User: A lone phenylalanine sits among the glutamates and aspartates of a mostly helical site on an XRE family transcriptional regulator from Enterobacterales. What does an antibody Fv need to bind there?

Target: MLKSSEVKLAKIIADLAIFLEFTSEELLDPDAAVEAMEQVAAELQLLDDEERSNLANIFIDLSNEYEGDKSEYVRDLPESLGLI

Starting design: VH: EVQLVESGGGVVQPGRSLRLSCAASEFNLEFRATHWVRQAPGKGLEWVALIYPINGKTYYADSVKGRFTISRDNSKNTLYLQMNSLRAEDTAVYYCARGRGMLRPRRGGMYVWGQGTTVTVSS VL: EIVMTQSPAFMSATPGDKVNISCKASQDIDDALNWYQQKPGEAAIFIIQEASKLRPGISPRFSGSGYGTDFTLTINNIESEDAAYYFCLQTDTPPLTFGGGTKVEIK

Backbone model:
Amino acid sequence: MLKSSEVKLAKIIADLAIFLEFTSEELLDPDAAVEAMEQVAAELQLLDDEERSNLANIFIDLSNEYEGDKSEYVRDLPESLGLI
Amino acid sequence: EVQLVESGGGVVQPGRSLRLSCAASEFNLEFRATHWVRQAPGKGLEWVALIYPINGKTYYADSVKGRFTISRDNSKNTLYLQMNSLRAEDTAVYYCARGRGMLRPRRGGMYVWGQGTTVTVSS
Amino acid sequence: EIVMTQSPAFMSATPGDKVNISCKASQDIDDALNWYQQKPGEAAIFIIQEASKLRPGISPRFSGSGYGTDFTLTINNIESEDAAYYFCLQTDTPPLTFGGGTKVEIK
């Protein structure tokens, strides 16, 4: 059983990551979006192995709250961010 | 301006090896899908290889699998294509290209291309 | 591997014409189809994303349509600078595959 606060924080990260990946290039420079995700990945990689594994499992579970390409994207976040 | 610059092309005999480089500037290769694409003289485009951001998973066209290796050196921000057992059919201009983001690299397309480097394989 | 079949291989157009280029996939790729423009001696330029999404900075004279296996690139009010090779690319399933290309000439 994961703590409610950890799930809420992971959902915020997932929602922000979705914004960065899926926002149109007319509204958001894709290079700026990638630079932001680099910073997110770098910070998350400071987590220890247990913390990374816990967060990865939360993202996988959260993916079921999204549809289509967004669900697939959230499900793949652990690998994309280097948590696993 | 952000650019991709290929180098290392040349004339080589069949069976020999050659390594192409693609120096990236103004973006970090580790966090982008990057590709090699080639075009034989007077022919169309052929996708060659892809390396994923971060985890570095690789994919190859059947025509080069087992002979070519895509790789990157994150500290030098440089993409490589090691080409072994070269054949006349490998004669082409080789382009490096980058995708958009860290996920969906195969579906994102090739957003920015270099100007290419020419490889000629002949006796 | 998914085979992409482009037609016609060549066409000649007059300025002002509307031209259509066809790309057919050997299996269903949903909307995972991109279009590229390439002028001689140059790298390709990304013009249409995911079958129908016009890339930033590309003339609205270009449009794309299709889903599944049948896709079309349309160039409205064609101009002399549109003379180029056009390629489709499927990105649904590795290995990624280009169509054979369509050479467009302007009279």

Reply: Every structure and binding effect here is a computer prediction, with nothing measured. Numbering runs sequentially along each chain, and VH or VL marks the binder's residues. Each design builds on the running best.

User: Comment on whether VH tyrosine 52 to lysine with leucine 103 to phenylalanine favours or disfavours binding.

Reply: The pair is predicted to favour binding and becomes the running best. VH Tyr52 has no steady partner, whereas the lysine forms a salt bridge with target Asp76, plausibly suiting this acidic surface. VH Leu103 rests against target Tyr73, while the phenylalanine only grazes Asp76. Nearby, VH Met102, Pro105 and Arg107 pick up target Ser80, Glu72 and Asp69, respectively.

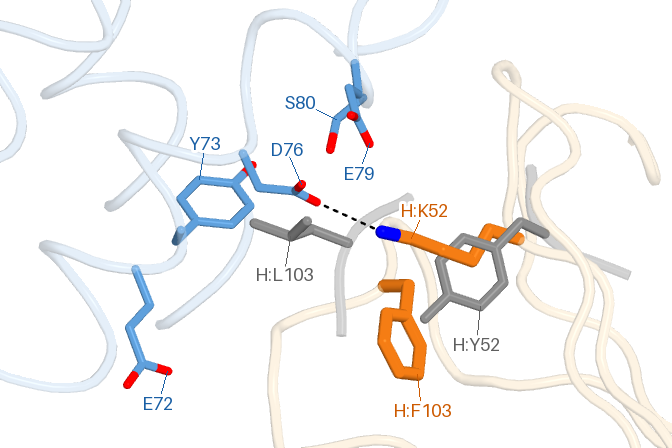
VH leucine 103 to phenylalanine and tyrosine 52 to lysine, old side chains gray and new orange, with target Tyr73, Asp76 and Glu79 in blue. Dashes in these pictures mark polar contacts in a single prediction; the discussion ignores those that don't recur across predictions.

User: I'm worried VH arginine 32 to tyrosine, threonine 34 to isoleucine, isoleucine 54 to valine and asparagine 55 to serine might wreck binding. Should I be?

Reply: No, they are expected to enhance it, and all four carry forward. VH Tyr32 trades a salt bridge with target Asp31 for a hydrogen bond, still leaning on target Val34. The smaller VH Val54 keeps target Ser80 but releases Leu81, VH Ser55 preserves the hydrogen bond to target Glu79, and VH 34 makes no lasting contact either way. VH Arg100 moves from target Thr23 and Pro30 to a salt bridge with Glu21. No single replacement can take the credit.

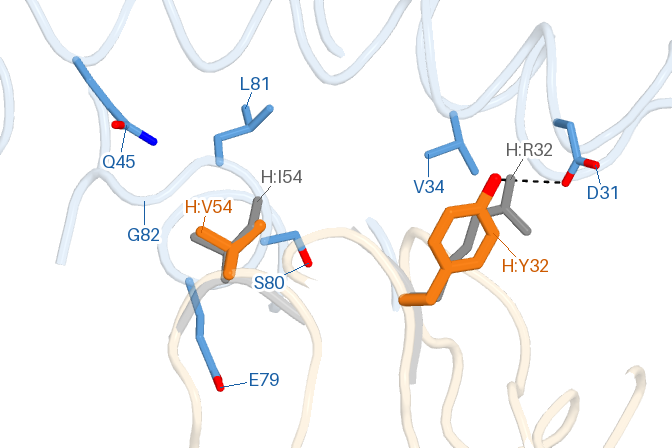
VH isoleucine 54 to valine and arginine 32 to tyrosine, with target Asp31, Val34, Ser80 and Leu81.

User: Do VH threonine 58 to lysine, VH methionine 102 to glycine and VL proline 94 to tyrosine reduce affinity?

Reply: No, predicted affinity increases, giving a new running best. VH Met102 lies against target Met37 and Ser80, whereas glycine just brushes Glu21 and Val34. The other two positions have no steady contact before or after. VH Phe103 gains a backbone hydrogen bond to target Glu21, and VH Phe31 reaches target Ala41, although some polar links to target Glu79 and Glu21 go. Glycine's flexibility may let the loop settle differently.

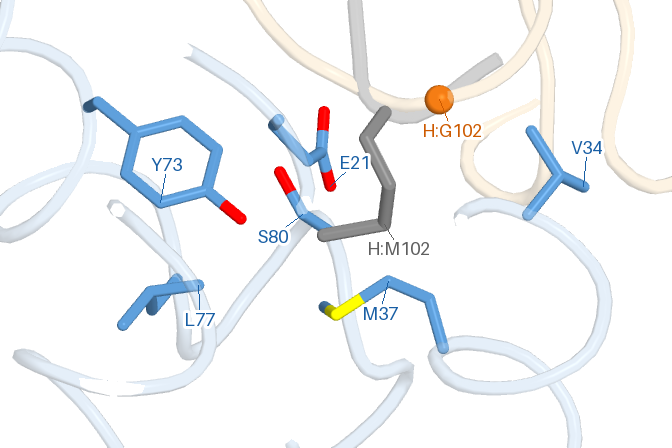
VH methionine 102 to glycine, with target Glu21, Val34, Met37 and Ser80.

User: Do VH phenylalanine 31 to tyrosine, tyrosine 32 to leucine and arginine 100 to glutamate, plus VL arginine 55 to isoleucine, strengthen the hold?

Reply: No, modelled binding gets far weaker, so the running best stands. No reliable pose emerges, leaving the new contacts unknown. Leucine cannot supply VH Tyr32's hydrogen bond to target Asp31, nor isoleucine VL Arg55's salt bridge to target Glu25, and added negative charge probably suits this site poorly.

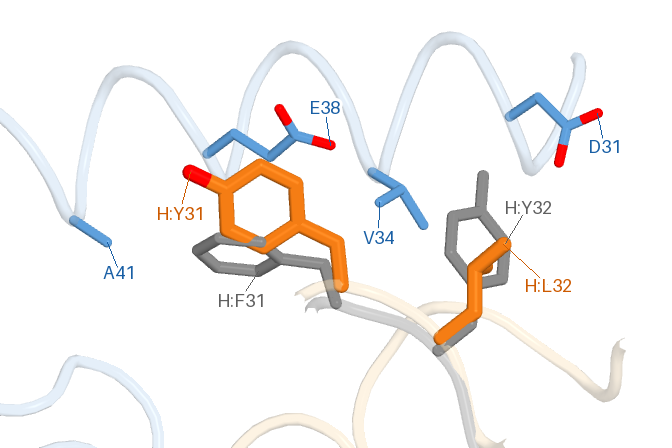
VH phenylalanine 31 to tyrosine and tyrosine 32 to leucine, laid onto the earlier pose, with target Asp31, Val34, Glu38 and Ala41.

User: Does VH phenylalanine 31 to leucine with arginine 100 to asparagine favour or disfavour binding?

Reply: It strongly disfavours predicted binding and is dropped. In the running best, VH Phe31 covers target Glu38 and Ala41, while VH Arg100 only skims target Glu21. The variant cannot be placed with confidence, so blaming the lost ring or the lost charge is inference.

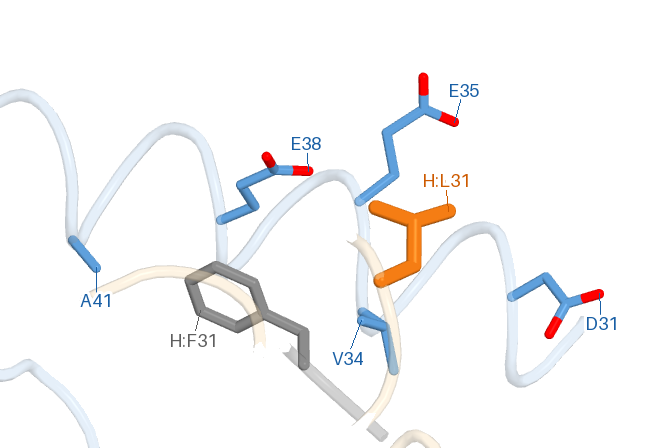
VH phenylalanine 31 to leucine, with target Val34, Glu38 and Ala41.

User: Should I worry that VH phenylalanine 103 to histidine and arginine 104 to tyrosine might wreck binding?

Reply: Yes, binding is predicted to worsen sharply, and neither is kept. VH Phe103 nestles against target Met37, Tyr73 and Ser80, but the more polar histidine retains only Ser80. VH Arg104 lies on target Phe22, whereas the tyrosine turns to hydrogen-bond with Asp69. Both positions lose their backbone hydrogen bonds to target Glu21, which suggests a loosened loop.

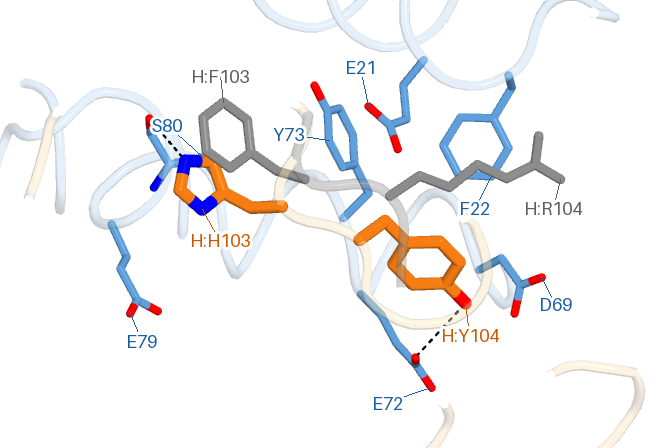
VH phenylalanine 103 to histidine and arginine 104 to tyrosine, with target Glu21, Phe22, Asp69 and Ser80.

User: Do VH leucine 29 to isoleucine and glycine 99 to asparagine reduce affinity?

Reply: No, computed affinity rises, and this becomes the running best. Neither position steadily touches the target before or after, so the effect may come through loop shape. VH Arg104 gains a salt bridge with target Asp69 and settles against Glu21 and Tyr73, while VH Phe103 lets go of that tyrosine.

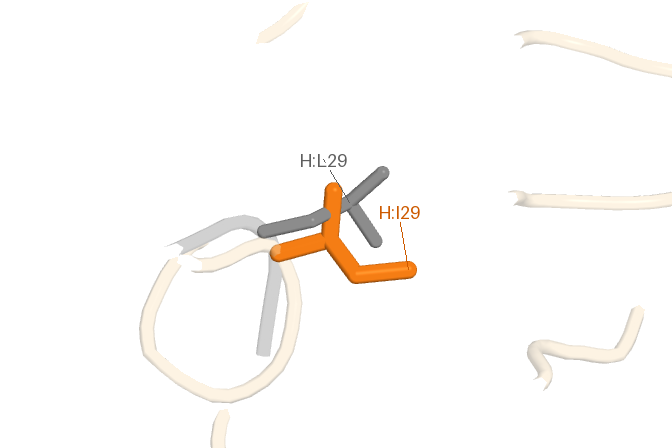
VH leucine 29 to isoleucine, with no target residue near enough to draw.

User: Do VH lysine 52 to histidine, valine 54 to histidine, arginine 100 to tryptophan and glycine 101 to tyrosine strengthen the hold?

Reply: No, predicted binding becomes much weaker, and all four are discarded. In the running best, VH Lys52 and Arg100 pair with target Glu79 and Glu25, VH Val54 meets target Ser80, and VH Gly101 grazes target Pro30, Asp31 and Val34. The variant has no dependable pose. Lost positive charge and added bulk are both plausible causes.

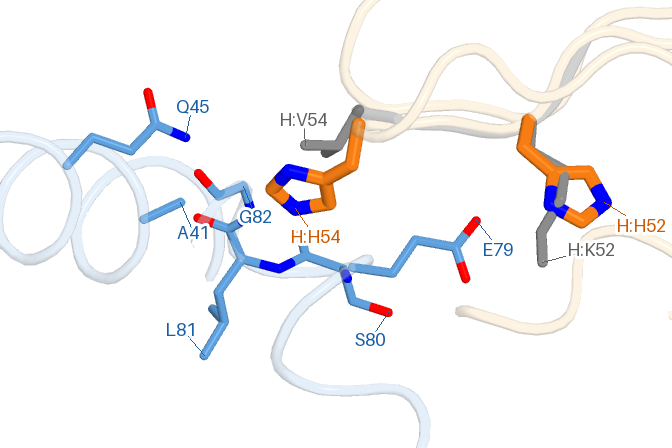
VH valine 54 to histidine and lysine 52 to histidine, laid onto the earlier pose, with target Glu79, Ser80 and Leu81.

User: Comment on whether VH tyrosine 32 to aspartate with arginine 98 to lysine favours binding.

Reply: It heavily disfavours modelled binding, leaving the running best unchanged. VH Tyr32 and Arg98 both hold target Asp31, by hydrogen bond and salt bridge respectively. The new pose is uncertain, but aspartate could repel that carboxylate, and lysine may not reproduce arginine's reach and geometry.

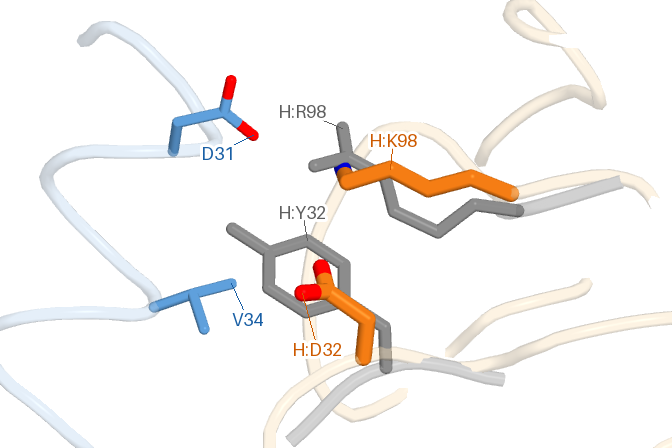
VH tyrosine 32 to aspartate and arginine 98 to lysine, with target Asp31 and Val34.

User: I'm worried about VH asparagine 28 to leucine, arginine 100 to glutamine and phenylalanine 103 to tyrosine. Should I be?

Reply: Yes, binding is predicted to worsen greatly, so none carries forward. VH Gln100 loses arginine's salt bridge to target Glu25 and its contact with Pro30. VH Tyr103 keeps the backbone bond to target Glu21 but leaves Val34, Met37 and Ser80, perhaps because a hydroxyl fits that largely nonpolar patch poorly. VH 28 only brushes target Glu38 either way.

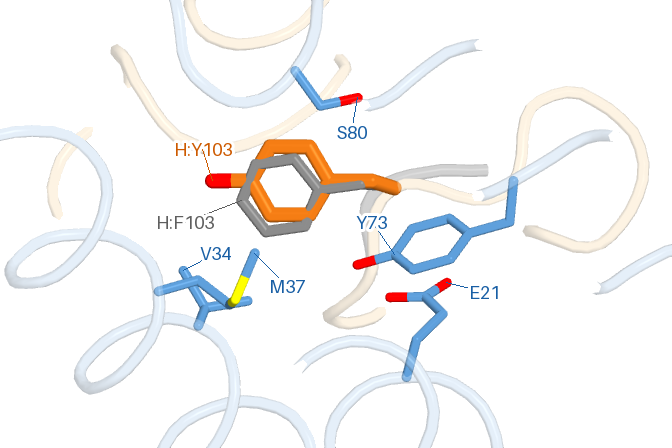
VH phenylalanine 103 to tyrosine, with target Glu21, Val34, Met37 and Ser80.

User: Do VH phenylalanine 31 to lysine, phenylalanine 103 to glutamine and arginine 104 to glutamate reduce affinity?

Reply: Yes, predicted affinity falls steeply, and the design is set aside. VH Glu104 forfeits salt bridges to target Glu21 and Asp69 and puts like charge beside the latter. VH Gln103 loses target Val34 and Met37. VH Lys31 exchanges ring packing for a salt bridge with target Glu38, but the pose shifts and VH Arg98 parts from target Asp31. The new charge pairs apparently cannot compensate.

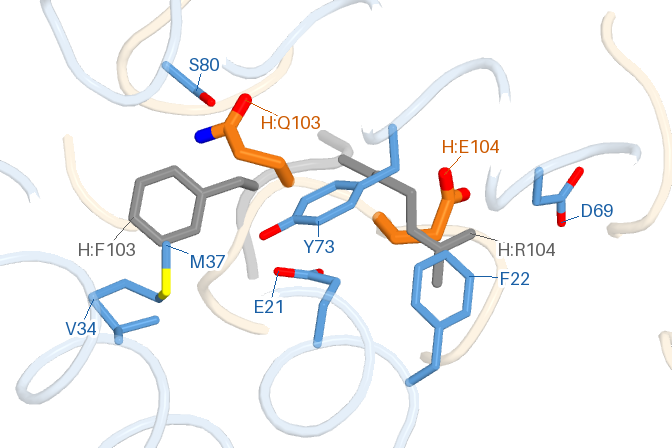
VH arginine 104 to glutamate and phenylalanine 103 to glutamine, with target Glu21, Phe22, Met37 and Asp69.

User: Do VH tyrosine 32 to tryptophan and arginine 100 to tryptophan strengthen the hold?

Reply: No, computed binding gets far weaker, and the running best stays. VH Trp32 still touches target Asp31 and Val34, and VH Trp100 target Glu25 and Pro30, but the hydrogen bond and salt bridge are gone. VH Arg104 also loses target Asp69. Bulk seems a poor substitute for polar pairing with these carboxylates.

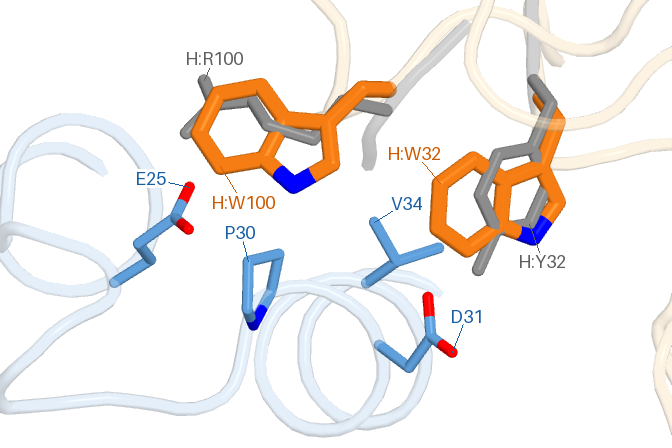
VH tyrosine 32 to tryptophan and arginine 100 to tryptophan, with target Glu25, Pro30, Asp31 and Val34.

User: Does VH valine 54 to phenylalanine with phenylalanine 103 to isoleucine favour or disfavour binding?

Reply: It is predicted to disfavour binding strongly and is not kept. VH Phe54 adds target Ala41 to valine's contact with Ser80. However, VH Ile103 scarcely reaches target Glu21 and Ser80, losing the backbone bond and the packing against Val34 and Met37. Hydrophobicity alone may be insufficient there without the ring's shape.

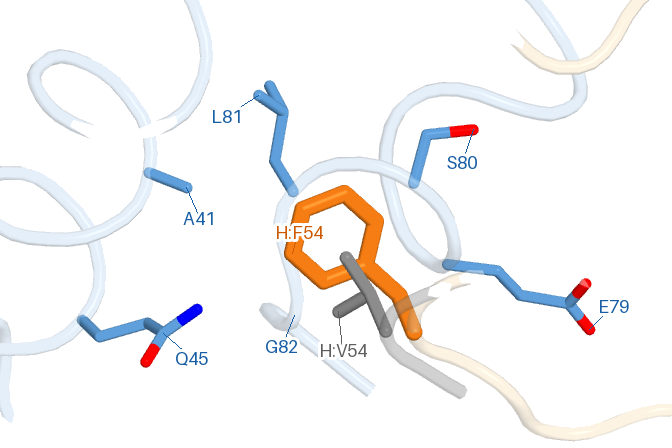
VH valine 54 to phenylalanine, with target Ala41, Glu79 and Ser80.

User: Might VH tyrosine 32 to arginine and serine 55 to threonine hurt binding?

Reply: Yes, binding is predicted to worsen, so both are dropped. VH Arg32 regains its salt bridge with target Asp31 but leaves Val34. VH Thr55 hydrogen-bonds to target Glu38 instead of Glu79. The pose shifts, costing VH Val54 its contact with target Ser80 and VH Phe103 its backbone bond to target Glu21, which may outweigh the gains.

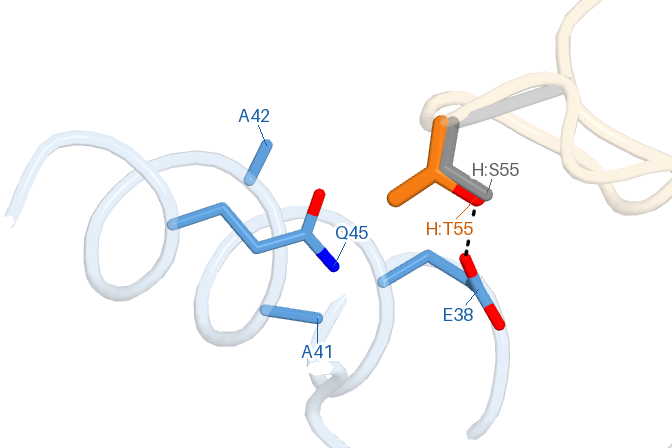
VH serine 55 to threonine, with the old binder laid onto the new pose beside target Glu38, Ala41 and Ala42.

User: Do VL alanine 32 to isoleucine and threonine 93 to aspartate reduce affinity?

Reply: No, modelled affinity increases, making this the running best. Neither position has a steady target contact before or after, and VH Arg104 loses target Asp69 and Tyr73. The contacts do not explain this gain.

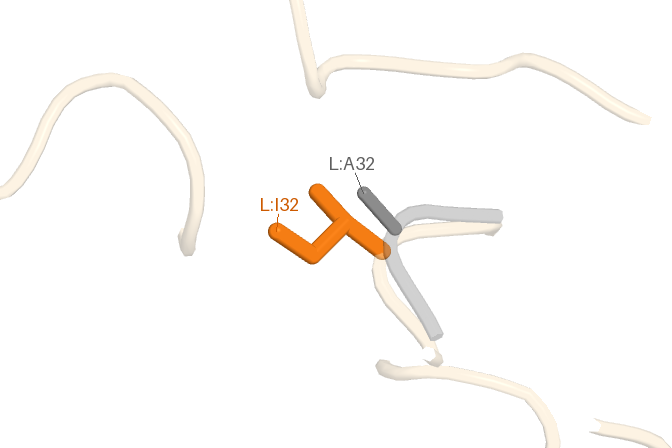
VL alanine 32 to isoleucine, with no target residue near enough to draw.

User: Which design is best overall?

Reply: That last one, which has a confidently modelled interface and is predicted to bind far better than the start.

Final design: VH: EVQLVESGGGVVQPGRSLRLSCAASEFNIEFYAIHWVRQAPGKGLEWVALIKPVSGKKYYADSVKGRFTISRDNSKNTLYLQMNSLRAEDTAVYYCARNRGGFRPRRGGMYVWGQGTTVTVSS VL: EIVMTQSPAFMSATPGDKVNISCKASQDIDDILNWYQQKPGEAAIFIIQEASKLRPGISPRFSGSGYGTDFTLTINNIESEDAAYYFCLQTDDYPLTFGGGTKVEIK

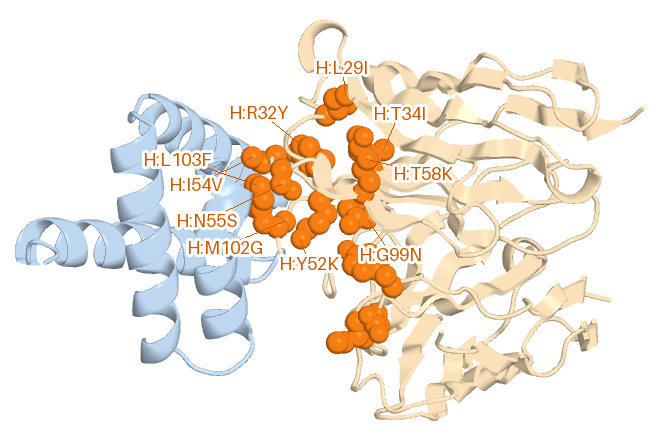
The whole final complex, target pale blue and binder pale orange, with side chains that differ from the start as orange spheres.

User: So what does this target want from a binder?

Reply: The predictions favour positive charges and hydrogen-bond donors around a small nonpolar centre. VH Arg98 and Tyr32 hold target Asp31, VH Arg100 and VL Arg55 pair with target Glu25, and VH Lys52, Ser55 and Lys57 surround target Glu79. VH Arg106 meets target Glu72, while VH Arg104 pairs with target Glu21 and lies on Phe22.

For packing, they favour phenylalanine at VH 103, against target Met37 and Ser80, and at VH 31, against target Glu38 and Ala41. VH 103 and 104 also make backbone hydrogen bonds to target Glu21, possibly helped by glycine at VH 102.

Because the replacements come in groups, each single preference is an inference. Still, the predictions argue against acidic side chains facing the target's carboxylates, neutral residues in place of VH Arg100, and trading VH Phe103 for anything more polar or for a branched aliphatic side chain.